Scientist: Our target is peptide deformylase from the Parcubacteria group, an enzyme that removes the formyl group from newly made proteins. The site spans strands, loops and helices, and the binder is a nanobody, numbered sequentially rather than by an antibody scheme.

Target: MKKILQKENSILRKVAQEVPIKEIGSAKIKKIIKEMTEALANEPEGVALAAPQIGYGLRLFIVAKHKLSQEENPLAGGEFLIFINPKILKTSQKKVFLKEGCLSLTGIYKEIWRKEKALIEAYDENGKKFRRGASGLLAEIIQHEVDHLNGILFIDKK

Starting nanobody: QVQLQESGGGLVQPGGSLRLSCAASGDISSFDTVGWYRQAPGHQRELVAVKTSDGDSPYTESVKGRFTISRDNARKMVYLQMNSLKPEDTAVYYCNARKYDEKYTFGRKTDYWGQGTQVTVSS

The predicted pose of the binder on its target:
């Protein structure tokens, strides 16, 4: 199982590279996604994970679906949202002030400003392009995880 | 668990001042934030000002320098001093207390709201 890298690791400060479109759905990318889902599932506090946090400089992040609904009885099989080569196309003007932590900044929490809504474009694990509007928790996660792909940590905010 | 009661709203001329008060039914020191939100007709509710547990006081940009939030834990009160009021400040103002679930990196929040108090700045 891959270790979740901490804020001192230089990979967290680099801009991640896009996954070549032809490689989406390959055994290589499927293996990376599996490692990410295993690493995230092993963290009780974890809601989402970006590939650089386990040592891959790729533009890829995942979200645990059952953590979005905040259900007490999570779905069997650990369903995940998968975002490959994500782009935030637009965000709302309205901001919200929210408390965040990060698996790569153990024990550190900070209240920061985030945009309330976001529109994201990405590829799924099968190479299908999609767009998704988000608000609330998912919008916060999207901004946090895309920041990771650009070498930005939540402690840099405000 | 906690009940919040606002007071101090009303009609005021542009450039005027109001002080909003929020009385809490219980201890407010255990919340992650306490403070004020507002909602104008046809708009979504927005943060105005909060006090964090560390004593920080974030404000929305449009009120910086004009509004001041304070709290009195002994009296279980939260205050919003509003100076240099503008017609754009017209809204229902809500007192809020918020806790976060400390178990998650993106924690669940629980909000406690007051009933709201109307502030009207005449044009």
């Amino acid at each position: 199982m891959k270790k979740i890298l901490q804020k001192e690791n230089s990979i967290l400060r680099k801009v991640a590279q896009e996954v070549p479109i032809k490689e989406i759905g390959s055994a290589k990318i499927k293996k990376i996604i599996k490692e990410m889902t295993e690493a995230l599932a092993n963290e009780p506090e974890g809601v989402a994970l970006a590939a650089p946090q386990i040592g891959y400089g790729l533009r890829l992040f995942i979200v645990a679906k059952h953590k979005l609904s905040q259900e007490e009885n999570p779905l069997a099989g650990g369903e995940f949202l998968i975002f490959i080569n994500p782009k935030i196309l637009k965000t709302s003007q309205k901001k919200v002030f929210l408390k965040e932590g990060c698996l790569s900044l153990t024990g550190i929490y900070k209240e920061i400003w985030r945009k309330e809504k976001a529109l994201i474009e990405a590829y799924d694990e099968n190479g299908k392009k999609f767009r998704r509007g988000a608000s609330g928790l998912l919008a916060e996660i999207i901004q946090h995880e895309v920041d990771h792909l650009n070498g930005i940590l939540f402690i840099d905010k405000k | 668990q906690v009940q919040l009661q606002e007071s101090g709203g009303g009609l005021v001329q542009p450039g005027g001042s109001l002080r909003l008060s929020c009385a809490a039914s219980g201890d407010i020191s255990s919340f992650d934030t306490v403070g004020w939100y507002r909602q104008a007709p046809g708009h979504q509710r927005e943060l105005v000002a909060v006090k964090t547990s560390d004593g920080d006081s974030p404000y929305t940009e449009s009120v910086k320098g004009r509004f001041t939030i304070s709290r009195d834990n002994a009296r279980k009160m939260v205050y919003l001093q509003m100076n240099s009021l503008k017609p754009e400040d017209t809204a229902v103002y809500y007192c809020n207390a918020r806790k976060y679930d400390e178990k998650y990196t993106f924690g669940r929040k629980t909000d406690y709201w007051g009933q709201g108090t109307q502030v009207t700045v005449s044009s």

Colleague: Every structure and binding outcome here is computed, and none comes from measurement. Each round is compared with the parent, the best design up to that point.

Scientist: What does the replacement E102L do in the binder's CDR3 loop?

Colleague: It is expected to help, and becomes the parent. Glutamate only grazes target Tyr109, whereas leucine rests against it, plausibly a better match for an aromatic ring. The gain comes despite binder Thr105 losing a hydrogen bond to the backbone of target Glu45.

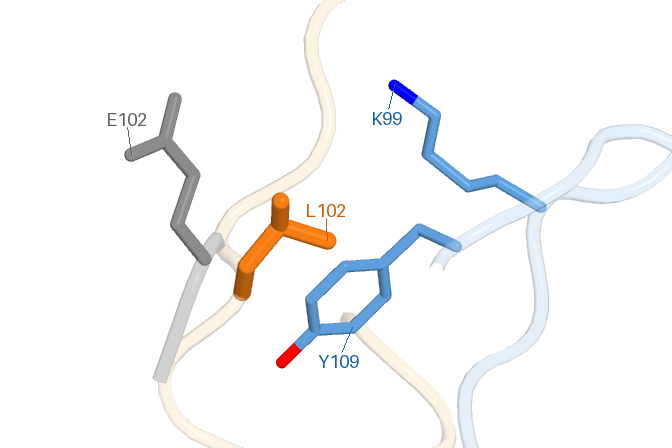
E102L is shown with the old side chain gray, the new one orange, and target Lys99 and Tyr109 blue. Each close-up shows one of several predicted models, with close polar atoms joined by dashes; the text goes by what most predictions agree on, which may be fewer bonds.

Scientist: And T105N, further along CDR3?

Colleague: That is expected to be a far weaker binder. Threonine lies against target Glu45, Gly101, Cys102 and Leu103, with backbone-to-backbone hydrogen bonds to Glu45 and Gly101. Asparagine yields no reliable pose, perhaps because this spot favors threonine's compact, branched shape.

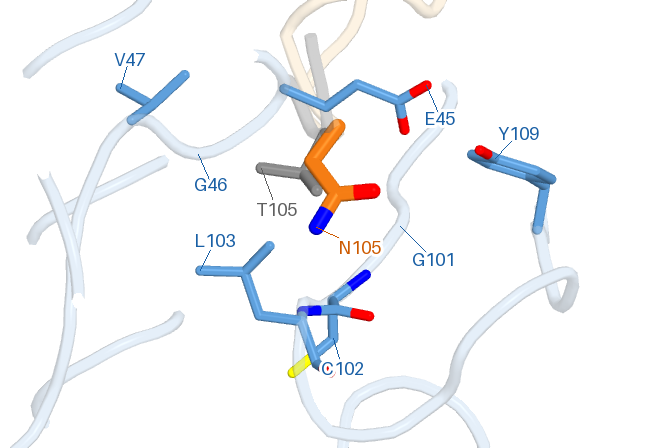
T105N appears beside target Glu45, Gly101, Cys102 and Leu103.

Scientist: What about T105Y?

Colleague: It is expected to hurt. Tyrosine keeps threonine's backbone bonds and packing partners, and also reaches target Tyr109, so the contacts alone don't explain the decline.

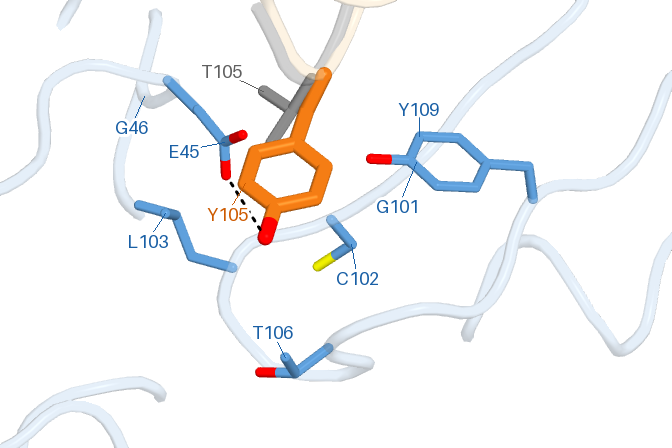
T105Y is drawn with target Glu45, Gly101, Leu103 and Tyr109.

Scientist: How does the neighboring replacement Y104K fare?

Colleague: A much weaker binder is expected. Tyrosine packs against target Glu45, Val47 and Lys67, while lysine only brushes Glu45 and Tyr109. Binder Leu102 and Thr105 also trade packing for hydrogen bonds, at target Tyr109 and Glu45 respectively. Lost packing and a positive charge near target Lys67 may both contribute.

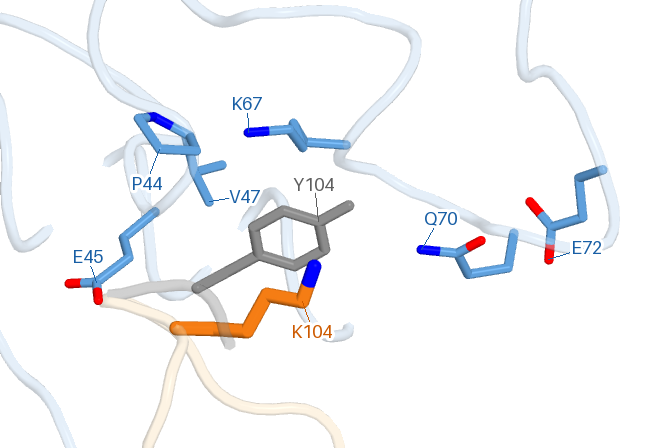
Target Glu45, Val47 and Lys67 are shown around Y104K.

Scientist: And Y104P?

Colleague: Proline is expected to hurt as well. It retains contact with target Glu45 but gives up Val47 and Lys67. New packing of binder Leu47 on target Phe97, and binder Lys103 on target Glu45, apparently cannot compensate.

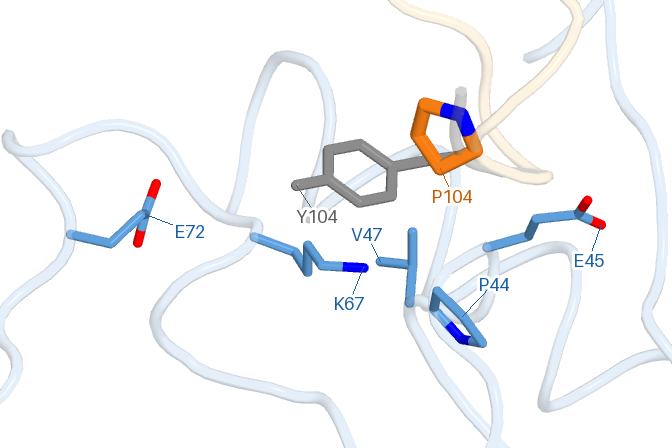
Y104P appears with target Pro44, Glu45, Val47 and Lys67.

Scientist: What happens with T52H in CDR2 together with F106Y in CDR3?

Colleague: The pair is expected to hurt badly. In the parent, Thr52 touches target Phe97, and Phe106 sits among target Val47, Glu100, Leu137, Glu140, Ile141 and His144. The variant cannot be placed with confidence. An added hydroxyl might suit that partly hydrophobic pocket poorly, but either replacement could be responsible.

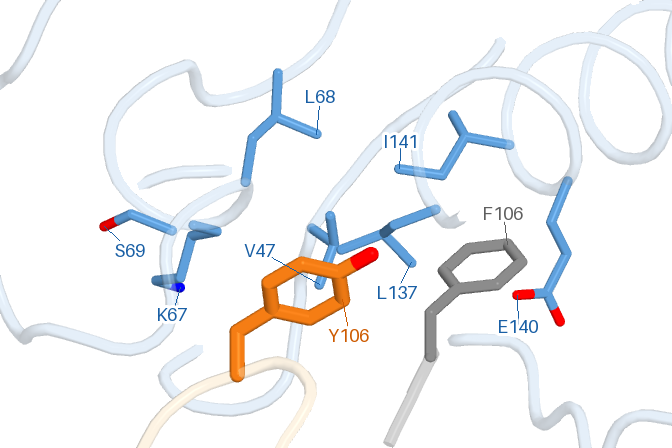
F106Y, laid onto the parent's pose, is shown with target Val47, Leu137, Glu140 and Ile141.

Scientist: How about D32R in CDR1 with P58Y in CDR2?

Colleague: This variant is expected to be a far weaker binder, and its pose is uncertain. The parent's Asp32 forms a salt bridge with target Lys99, while its Pro58 lies against target Phe97 and Trp113. Charge reversal could repel the lysine, and tyrosine could crowd the rings, but the effects can't be separated.

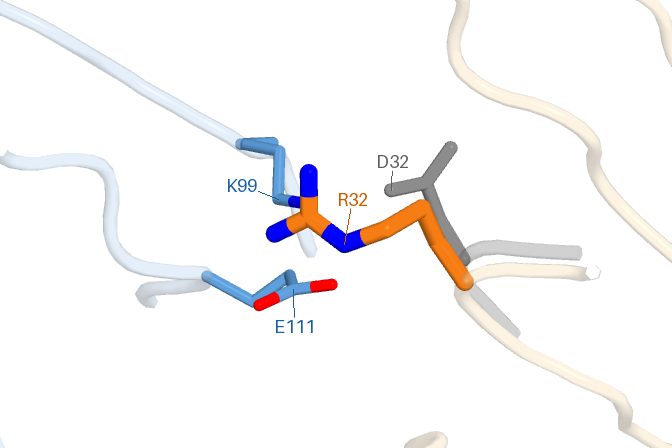
D32R is overlaid on the parent's pose beside target Lys99 and Glu111.

Scientist: What do Y104N and R108K do together in CDR3?

Colleague: They are expected to give a stronger binder, and both carry forward. Asparagine drops tyrosine's packing on target Glu45, keeps Val47 and Lys67, and adds a hydrogen bond to Lys67. Binder Arg108 touches target Gln70, whereas its lysine successor has no lasting partner. Binder Thr105 also regains its hydrogen bond to target Glu45's backbone. The added bonds may explain the gain, though neither replacement can take the credit alone.

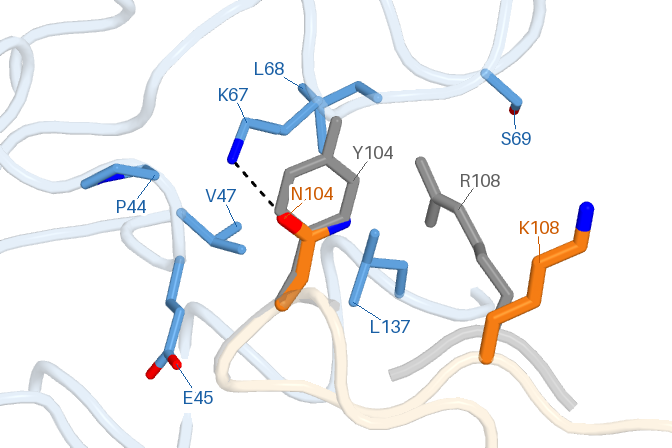
Y104N and R108K are drawn with target Glu45, Val47, Lys67 and Ser69.

Scientist: What about T33N in CDR1?

Colleague: It is expected to hurt greatly. Threonine hardly reaches target Glu111, while asparagine hydrogen-bonds to it. Binder Tyr100 gains packing and a hydrogen bond there too, but leaves target Leu98, and binder Asp32 no longer sits near that glutamate's like charge. These mostly favorable-looking changes don't account for the result.

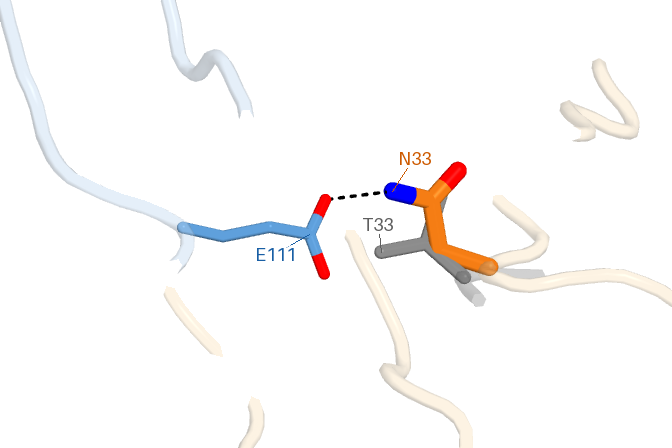
T33N is shown next to target Glu111.

Scientist: And P58M in CDR2 combined with T105H in CDR3?

Colleague: Together they are expected to make a much weaker binder. No dependable pose emerges to compare with proline's packing on target Phe97 and Trp113, or threonine's bonds to target Glu45 and Gly101. Either larger side chain might disturb the fit.

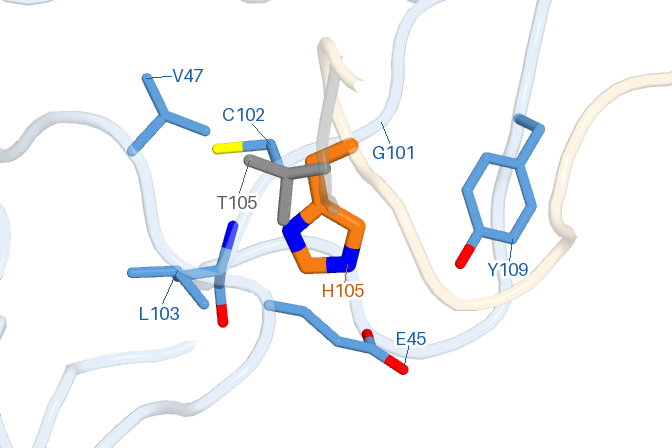
T105H appears among target Glu45, Gly101, Cys102 and Leu103.

Scientist: How does T105N fare on the present parent?

Colleague: Again it is expected to hurt severely, leaving the binder's placement unresolved. The parent's threonine bonds to the backbone of target Glu45 and Gly101, and the preference for it survives the replacements nearby.

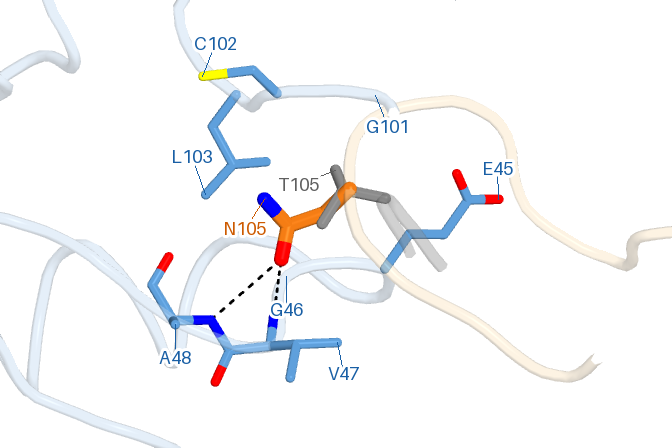
T105N is drawn with target Glu45, Gly46, Gly101 and Cys102.

Scientist: What does G107P do in CDR3?

Colleague: It is expected to be a far stronger binder, and becomes the parent. Glycine merely skims target Lys99, whereas proline's ring packs against target Lys99, Glu100 and Tyr109. Proline probably fills unused space, and its restricted backbone may also hold the loop in a suitable shape.

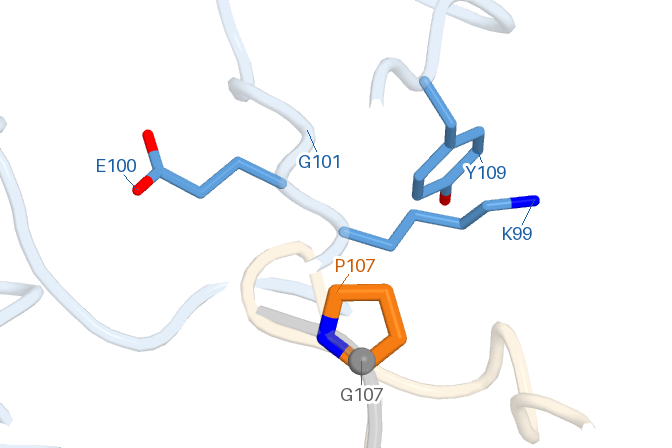
G107P is shown with target Lys99, Glu100, Gly101 and Tyr109.

Scientist: And F106W, next door?

Colleague: Tryptophan is expected to hurt. It keeps most of phenylalanine's pocket contacts, gaining target Ala48 but losing Glu140, while binder Asn104 comes away from target Val47. The bigger ring may fit only by shifting its neighbors.

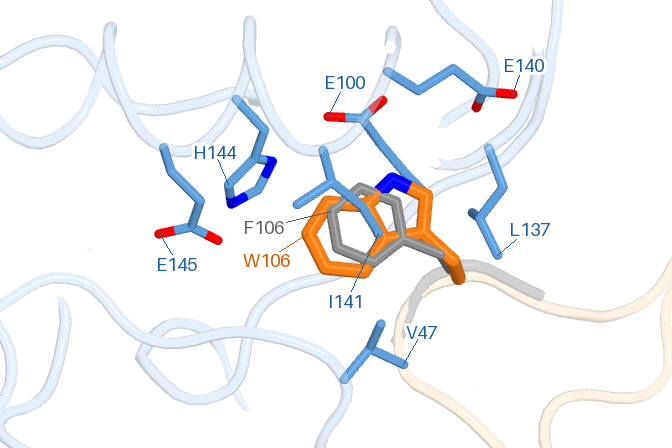
Target Val47, Leu137, Ile141 and His144 are drawn around F106W.

Scientist: What about Y100P, earlier in CDR3?

Colleague: That is expected to be a much weaker binder, with no trustworthy pose. Tyrosine lies along target Lys99 and hydrogen-bonds to its backbone. Proline lacks both the reach and a hydrogen-bond donor, and might also distort the loop.

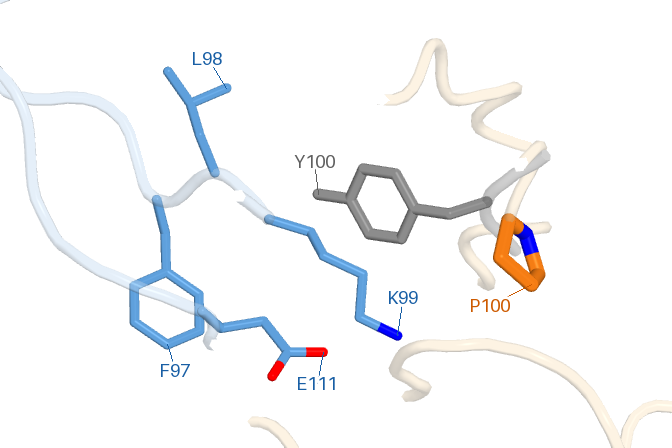
Y100P appears beside target Phe97, Leu98, Lys99 and Glu111.

Scientist: And Y100R?

Colleague: It too is expected to hurt sharply, and no clear binding mode emerges. Arginine is long and can donate hydrogen bonds, so the two rounds together suggest that tyrosine's ring and the placement of its hydroxyl matter against target Lys99.

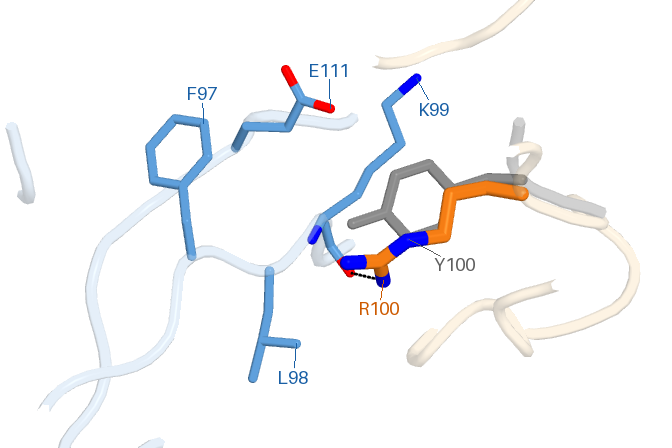
Y100R is shown with target Phe97, Leu98, Lys99 and Glu111.

Scientist: How does N104D in CDR3 compare?

Colleague: Predicted binding is about unchanged, so the parent stays. Aspartate keeps contact with target Val47, packs against Lys67, and turns asparagine's hydrogen bond with that lysine into a salt bridge. The cost of stripping water from a charge may offset the attraction.

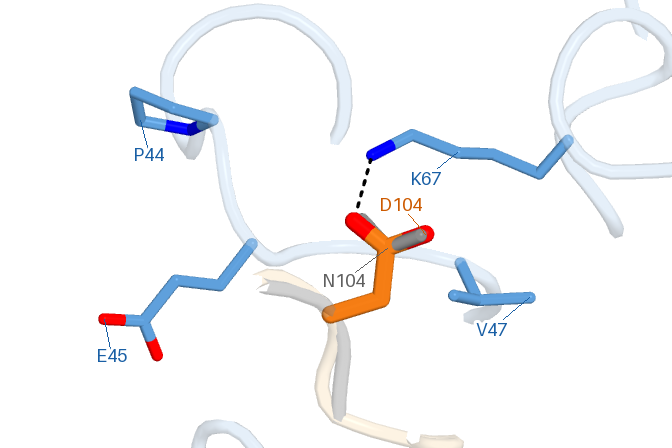
N104D is drawn near target Pro44, Glu45, Val47 and Lys67.

Scientist: What does L102W do in the same loop?

Colleague: A far weaker binder is expected. Tryptophan keeps leucine's contact with target Tyr109 and adds Lys99. Elsewhere, binder Asp32 leaves the like charge of target Glu111, but binder Pro58 loses target Trp113. The bulk may shift the whole nanobody, though the contacts hardly explain so large a drop.

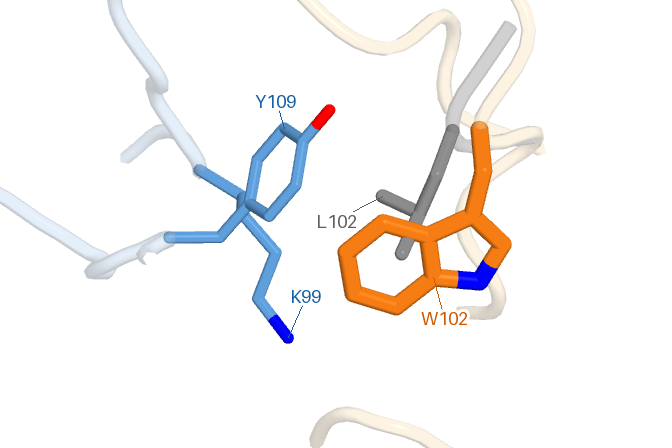
L102W appears with target Lys99 and Tyr109.

Scientist: And T52R in CDR2?

Colleague: It is expected to hurt. Threonine sits against target Phe97, while arginine makes only glancing contact with Phe97 and Glu111. A long, charged side chain seems less suited to that aromatic surface.

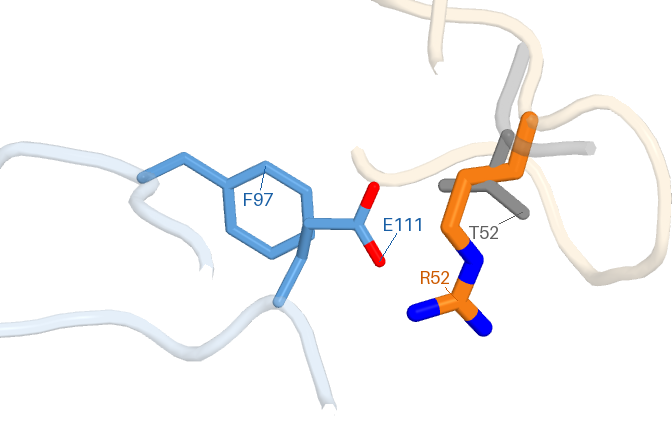
T52R is shown beside target Phe97 and Glu111.

Scientist: Which design comes out best overall?

Colleague: The one carrying E102L, Y104N, G107P and R108K. It is expected to be a far stronger binder than the starting nanobody, and its interface is predicted with confidence.

Final nanobody: QVQLQESGGGLVQPGGSLRLSCAASGDISSFDTVGWYRQAPGHQRELVAVKTSDGDSPYTESVKGRFTISRDNARKMVYLQMNSLKPEDTAVYYCNARKYDLKNTFPKKTDYWGQGTQVTVSS

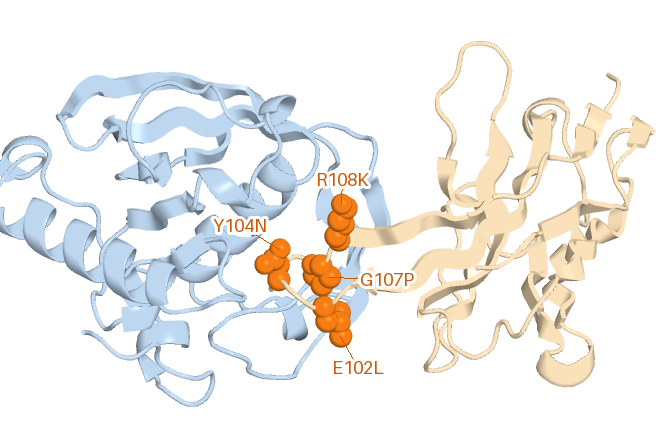
The whole final complex shows the target in pale blue and the binder in pale orange, with the side chains of E102L, Y104N, G107P and R108K as orange spheres.

Scientist: So what does this target want from a binder?

Colleague: The predictions favor a closely fitted CDR3. Binder Phe106 occupies the pocket lined by target Val47, Leu137 and Ile141, binder Thr105 pairs with the backbone of target Glu45 and Gly101, and binder Tyr100 holds target Lys99. No alternative tried at those positions does as well. Around them, the favored binder residues are leucine at 102 against target Tyr109, proline at 107 for added packing, and asparagine or aspartate at 104 to touch target Val47 and bond to Lys67.

Outside CDR3, the predictions favor keeping the binder's Thr33, and its compact Thr52 against target Phe97. Binder Asp32 opposite target Lys99, and binder Pro58 against target Phe97 and Trp113, also look worth keeping, though they change only in paired replacements. The things to avoid are positive charge at binder positions 52, 100 and 104, proline at 100 or 104, and bulkier rings at 102, 105 and 106, even when they touch more of the target.